Nanobody variants against a DUF1036 domain-containing protein

Target, a DUF1036 domain-containing protein: MLKFINQYPQKLAVTIMWYTPNCVDGGNWTKKGWWNLTPGQSAIVHGGDLSDVNRYWCYFAHAEDGAFWAGDVARQAPPRAFDWCEWTGSTDSTQIGYRIQDVGDHDDLNITLTS

Starting nanobody binder, numbered sequentially along the chain: QVQLQESGGGLVQAGGSLRLSCAASGRTDRINAMGWYRQAPGKEREFVATILNVGSTNYADSVKGRFTISRDNAKNTVYLQMNSLKPEDTAVYYCAAIVGRYGIRRPDREEYYDYWGQGTQVTVSS

Folding the sequences together gives this model.
Amino acid sequence: MLKFINQYPQKLAVTIMWYTPNCVDGGNWTKKGWWNLTPGQSAIVHGGDLSDVNRYWCYFAHAEDGAFWAGDVARQAPPRAFDWCEWTGSTDSTQIGYRIQDVGDHDDLNITLTS
Amino acid sequence: QVQLQESGGGLVQAGGSLRLSCAASGRTDRINAMGWYRQAPGKEREFVATILNVGSTNYADSVKGRFTISRDNAKNTVYLQMNSLKPEDTAVYYCAAIVGRYGIRRPDREEYYDYWGQGTQVTVSS
């Protein structure tokens, strides 16, 4: 399972993207959001064994004070809950940068979001 | 790879309004946030406002309620609407951008900004 832990002093919104070959609306990855985490809260954002799906997982997060955790993989995300194939967008979606997380051979990973 | 051009600065009387624009060009597809900073003579550059691509906005306490940051994605342009201007708002205003990188980014800290514009002068007379 993939778990996010908010150790940042602000509310966070988290999105993930993971490998799903032949996604119905195109591409080979699914992106889903948003998990909202208050300070100290955690959430399991994906169940099952991570390395059985893929070695690489992606995430982006942002806080109410404007802080964000990002990377170089550009994809569209909307301002509301979504469950999309990797290339899907909408008229009100915007670009975010997903960070690539190497999970190695682990079945479980905790990602702690902190300052 | 990203160029930022500010416009809309000038002289305005106290209590007046001004709208700054910042046009982004080049590799704008990598921008995650844009913001405004300002520097008054003899002072350090200070945070004014930021807008994330996801639409979240944040303001310095000194401008909150008077200034509004907004974005036109079709034009790759960020705006700063400045209302109820005070002589203390006199400064050079800089547009800045954060591109996608690994790790945390904090738009209220200037060290996280990768690209900066040339600045535009705002002068508020009493």

Every structure and change in binding reported here is predicted, not measured.

1. Problem: The binder's Arg106, in CDR3, rests against the target's Ser115. Does Arg106Gly cost us anything in binding? Solution: Yes, predicted binding weakens, and the starting design stays. No reliable pose emerges. Glycine may both give up the side-chain contact and loosen the loop.

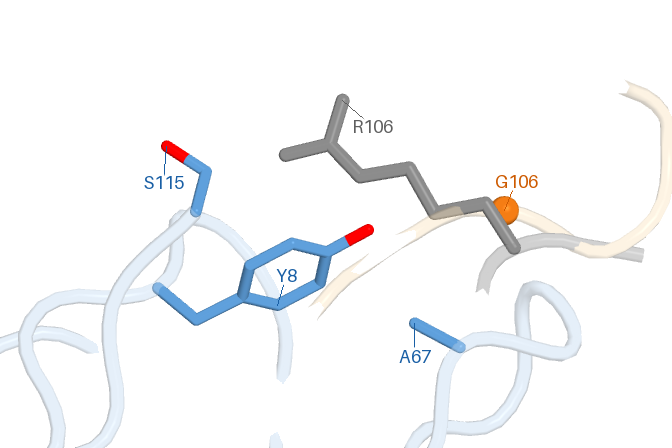
Arg106Gly near Tyr8, Ala67 and Ser115, with the old side chain gray, the new one orange and target residues blue. The close-ups each come from a single predicted structure, whose polar contacts are dashed; the description keeps to bonds found in a majority of the models.

2. Problem: The binder's Ala33, in CDR1, lies against the target's Phe68. Does Ala33Asp impair binding? Solution: Yes, modelled binding is severely impaired, so alanine stays. The variant cannot be placed with confidence, but a charged group is probably costly to bury beside an aromatic ring.

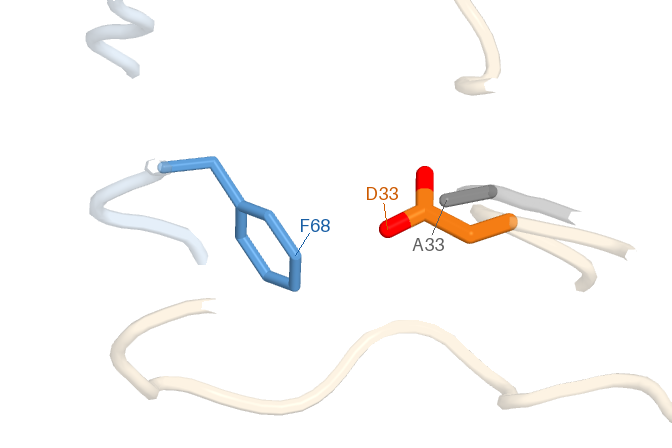
Ala33Asp beside the target's Phe68.

3. Problem: The binder's Arg105, in CDR3, leans on the target's Phe68, and their backbones share a hydrogen bond. How does Arg105Lys fare compared with the best design so far? Solution: It is predicted to fare about equally and is not kept. Lysine preserves both contacts, and binder Arg106 gains a hydrogen bond to target Tyr8. A backbone bond likely depends little on the side chain.

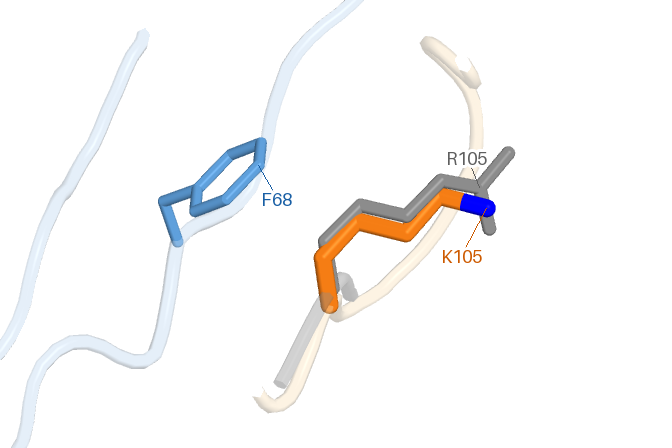
Arg105Lys beside the target's Phe68.

4. Problem: The binder's Asn58, in CDR2, touches the target's Asp65 and hydrogen-bonds to its backbone and that of Glu64. Briefly: Asn58Thr and binding? Solution: Essentially no computed effect, so asparagine stays. Threonine keeps both Asp65 contacts but drops the Glu64 bond, which may be worth little. Binder Arg106 again gains a hydrogen bond to target Tyr8.

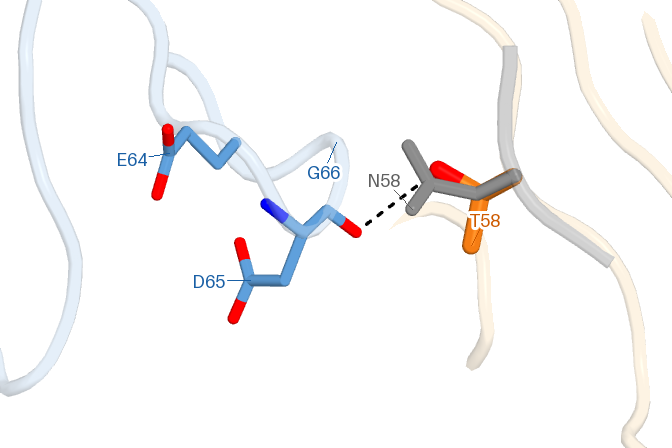
Asn58Thr with the target's Glu64, Asp65 and Gly66.

5. Problem: The binder's Ile31, in CDR1, only grazes the target's Gln95. Does Ile31Arg cost us any binding? Solution: No, predicted binding holds, though the mutation is not adopted. Arginine finds no lasting partner, suggesting that this position lies outside the working interface.

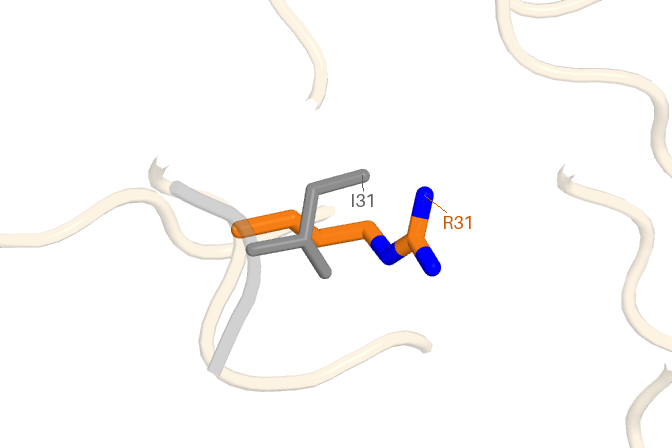
Ile31Arg, with no target residue close enough to draw.

6. Problem: The binder's Pro107, in CDR3, sits against the target's Gly66 and Phe68. Does Pro107Ser impair binding? Solution: Yes, binding is expected to suffer, and proline stays. The variant's pose is uncertain. Serine probably supplies neither the nonpolar surface nor the stiffness of the proline ring.

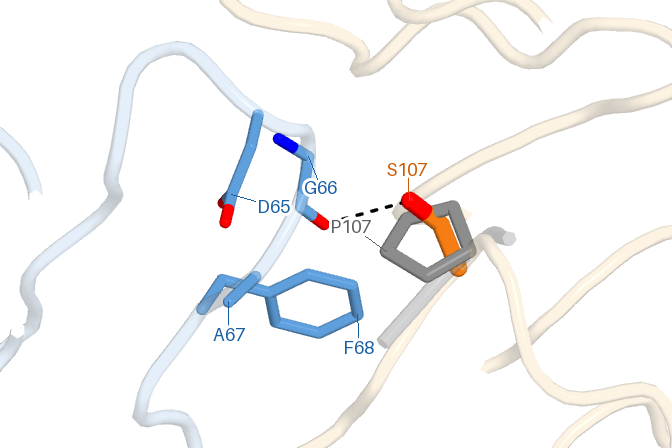
Pro107Ser with the target's Asp65, Gly66, Ala67 and Phe68.

7. Problem: The binder's Asn32, in CDR1, contacts the target's Phe68 and hydrogen-bonds to the backbone of its Gly97. How does Asn32Val fare against the best design so far? Solution: It fares worse in the prediction and is set aside, with no dependable pose. Valine's side chain cannot make that bond and may be too short to compensate through packing.

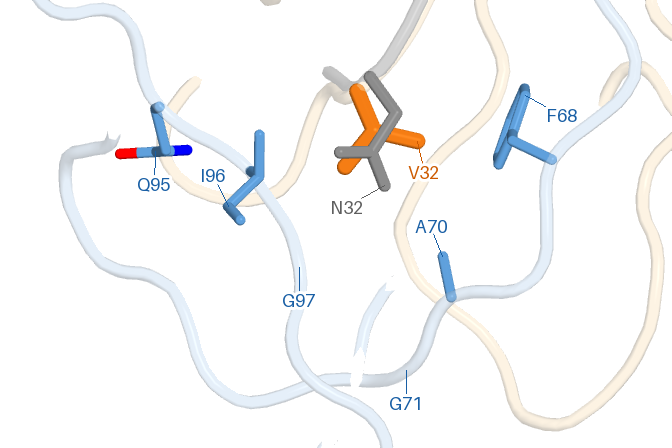
Asn32Val among target residues including Phe68, Ile96 and Gly97.

8. Problem: The binder's Gly100, in CDR3, brushes the target's Gly71 and Asp72. Briefly: Gly100Asn and binding? Solution: It greatly impairs predicted binding, so glycine stays. No trustworthy pose shows why. The loop may need a backbone bend that favors glycine, or lack room for a side chain.

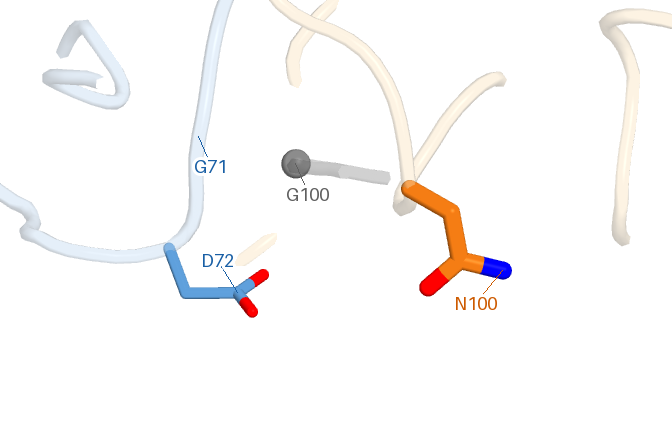
Gly100Asn laid onto the earlier design's pose, near the target's Gly71 and Asp72.

9. Problem: The binder's Val54, in CDR2, nestles against the target's Phe60 and His62. Does Val54Asn cost us anything? Solution: Yes, much of the modelled binding is lost, and valine stays. The pose is unresolved, but a polar amide likely suits this aromatic patch poorly.

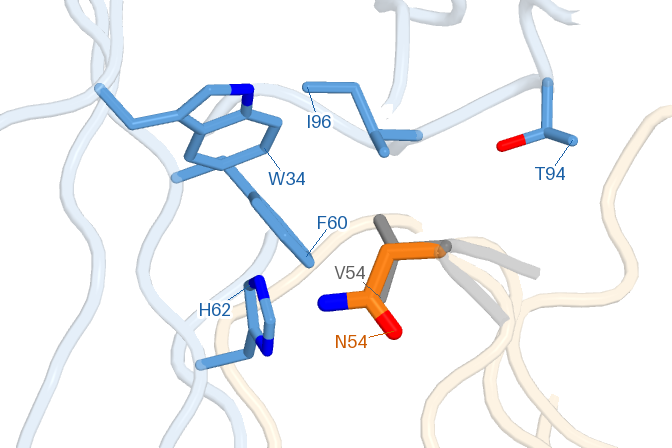
Val54Asn laid onto the earlier design's pose, near target residues including Phe60, His62 and Ile96.

10. Problem: The binder's Arg101, in CDR3, skims the target's loop at Ala70, Gly71 and Asp72. Does Arg101Pro impair binding? Solution: Yes, computed binding is impaired, and the variant, which has no convincing pose, is dropped. With so little contact to lose, the likelier cause is proline's constraint on the backbone.

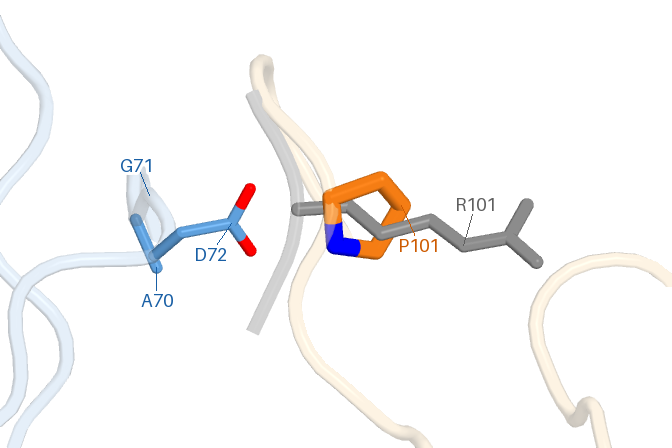
Arg101Pro with the target's Ala70, Gly71 and Asp72.

11. Problem: The binder's Ile104, in CDR3, tucks among the target's Tyr8, Ala67, Trp69 and Ser115. How does Ile104Asp compare with the best design so far? Solution: It is predicted to fare worse, so isoleucine stays. The new contacts are uncertain, but aspartate would presumably have to shed water in a largely nonpolar site.

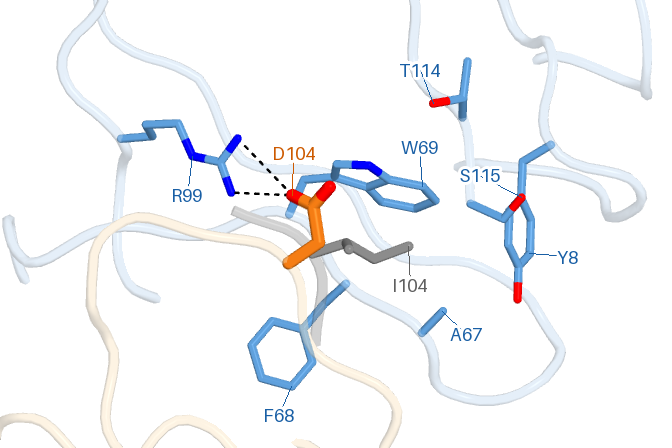
Ile104Asp among target residues including Tyr8, Ala67, Trp69 and Ser115.

12. Problem: The binder's Arg101 makes only glancing contact with the target's Ala70, Gly71 and Asp72. Briefly: Arg101Lys and binding? Solution: It improves predicted binding, making this the best design so far. Lysine touches the same residues just as lightly, while binder Tyr102 loses contact with target Gly71. These contacts do not explain the gain.

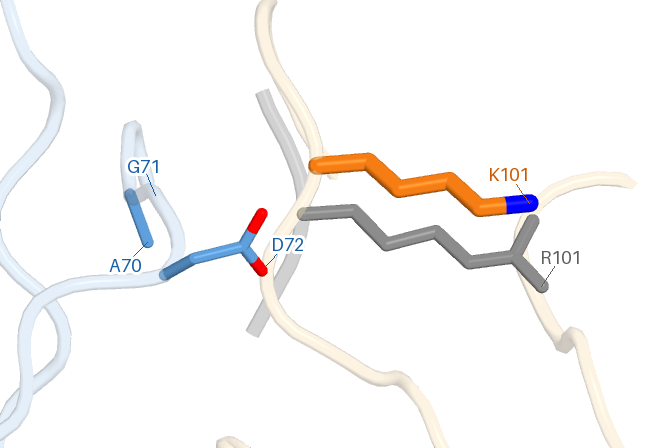
Arg101Lys with the target's Ala70, Gly71 and Asp72.

13. Problem: The binder's Tyr102, in CDR3, lies against the target's Arg99. Does Tyr102Asp cost us any binding? Solution: No, modelled binding gains, and the mutation is carried forward. Aspartate keeps the contact and adds a salt bridge with Arg99, while binder Arg106 gains a hydrogen bond to target Ser115. Pairing opposite charges is the likely benefit.

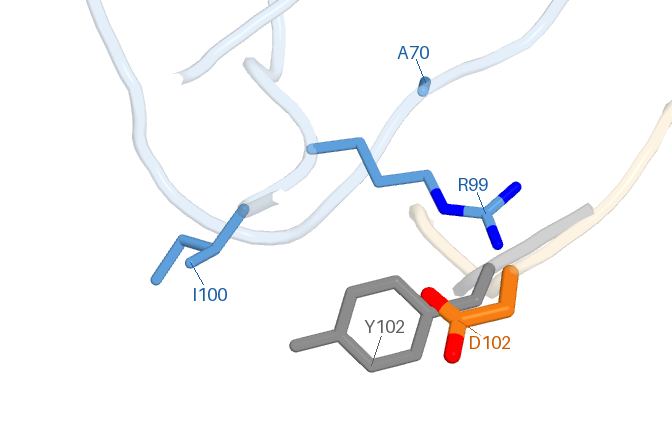
Tyr102Asp with the target's Ala70, Arg99 and Ile100.

14. Problem: The binder's Asn53, in CDR2, hydrogen-bonds through its backbone to target Thr94. Its side chain touches target Gln95 and bonds to that residue's backbone. Does Asn53Leu impair binding? Solution: Yes, predicted binding falls sharply, and asparagine stays. Leucine keeps the Thr94 bond and Gln95 packing, and binder Val54 gains contact with target Ile96. The hydrogen bond to Gln95 is gone, however, which probably accounts for the drop.

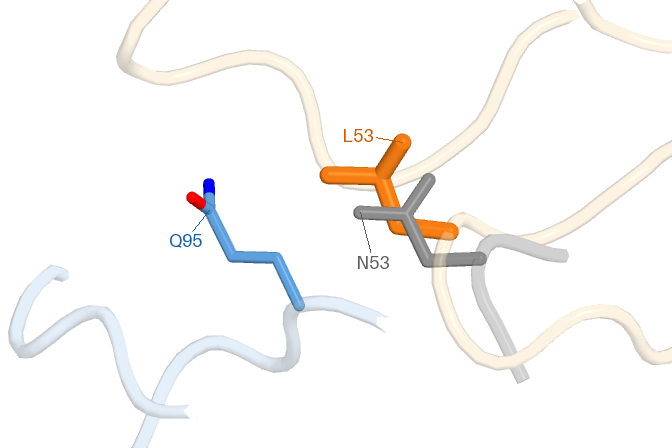
Asn53Leu beside the target's Gln95.

15. Problem: In the best design so far, the binder's Asn58 simply rests against the target's Asp65. How does Asn58Val fare by comparison? Solution: It is computed to fare better and is kept. Valine only brushes target Asp65 and Gly66, and binder Pro107 loses contact with target Phe68, so the contacts leave the gain unexplained. As with threonine, asparagine's amide seems dispensable here.

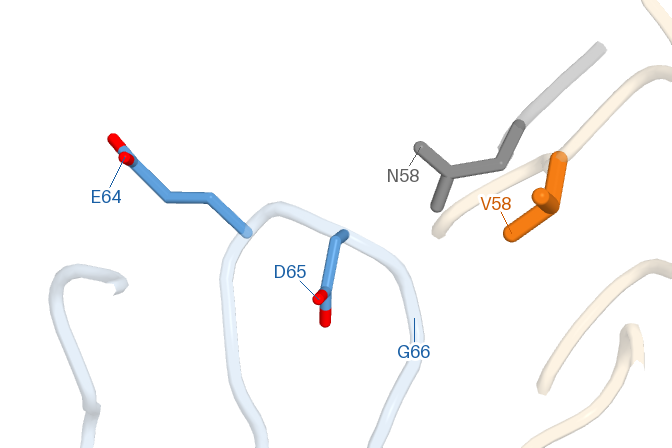
Asn58Val with the target's Glu64, Asp65 and Gly66.

16. Problem: The binder's Asn32 still touches target Phe68 and hydrogen-bonds to the backbone of target Gly97. Briefly: Asn32Leu and binding? Solution: It improves expected binding and is carried forward. Leucine trades the bond for packing against Phe68, Ile96 and Gly97. Binder Gly103 gains a backbone-to-backbone hydrogen bond with target Ala70, and binder Arg106 settles against target Ser115. Leucine reaches farther than valine, which may let it repay the lost bond.

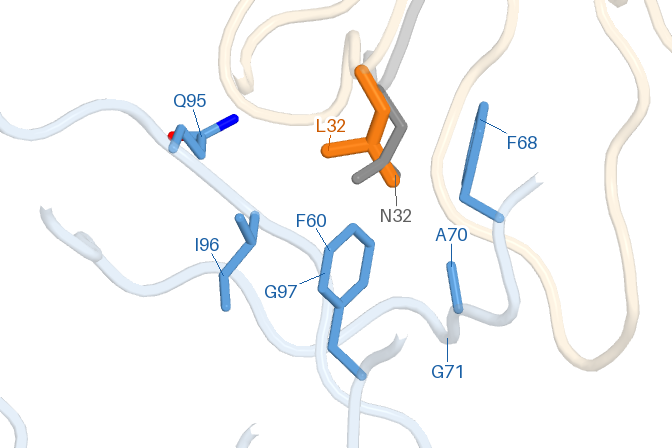
Asn32Leu among target residues including Phe68, Ile96 and Gly97.

17. Problem: The binder's Arg105 still lies against the target's Phe68 and pairs with its backbone. Does Arg105His cost us anything? Solution: No, predicted binding is about the same, and arginine stays. Histidine keeps both contacts and adds a hydrogen bond to the Phe68 backbone. Binder Asp102 regains its salt bridge to target Arg99, which had lapsed, while binder Ile104 loses contact with target Tyr8 and Ala67. These shifts may cancel.

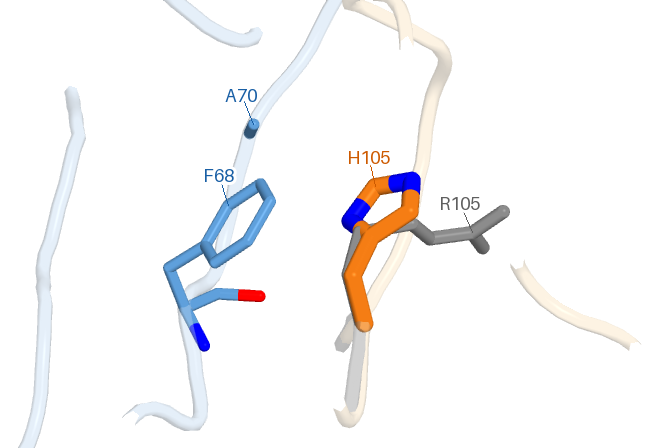
Arg105His with the target's Phe68 and Ala70.

The best design overall carries Asn32Leu, Asn58Val, Arg101Lys and Tyr102Asp. Its interface is modelled with confidence, and it is predicted to bind far better than the start.

Final sequence: QVQLQESGGGLVQAGGSLRLSCAASGRTDRILAMGWYRQAPGKEREFVATILNVGSTVYADSVKGRFTISRDNAKNTVYLQMNSLKPEDTAVYYCAAIVGKDGIRRPDREEYYDYWGQGTQVTVSS

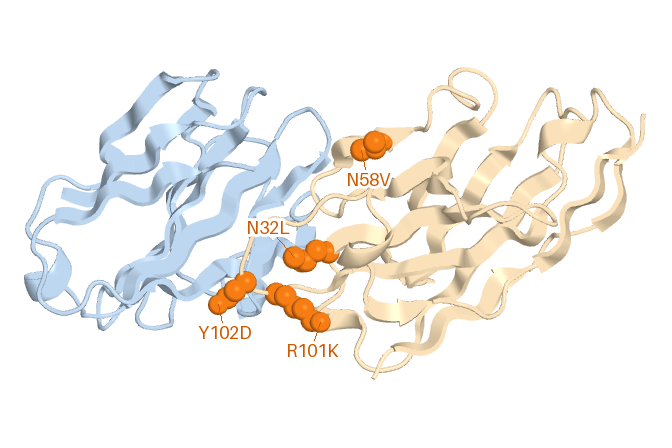
The final complex, with the target pale blue, the binder pale orange and the side chains that differ from the start as orange spheres.

What does this target want from a binder? The predictions favor nonpolar cover for its aromatic residues. Binder Leu32, Leu52 and Ile98 gather around target Phe68, binder Val54 meets target Phe60 and His62, and binder Ile104 fits against target Tyr8 and Trp69. Reach seems to matter at binder position 32, where leucine helps and valine hurts.

Among the binder's polar residues, the predictions favor Asn53 for its bond to the target's Gln95 backbone, and an acidic residue at 102 facing the target's Arg99, although that salt bridge is absent from the final model. Binder positions 103 and 105 pair with the target through their backbones, and 105 accepts arginine, lysine or histidine. At the rim, binder Val58 and Lys101 are preferred for unclear reasons.

The predictions argue against aspartate at binder positions 33 and 104, asparagine at 54 and leucine at 53. They also disfavor mutations likely to alter the shape or flexibility of CDR3: replacing Gly100 or Pro107, or introducing proline at 101 or glycine at 106.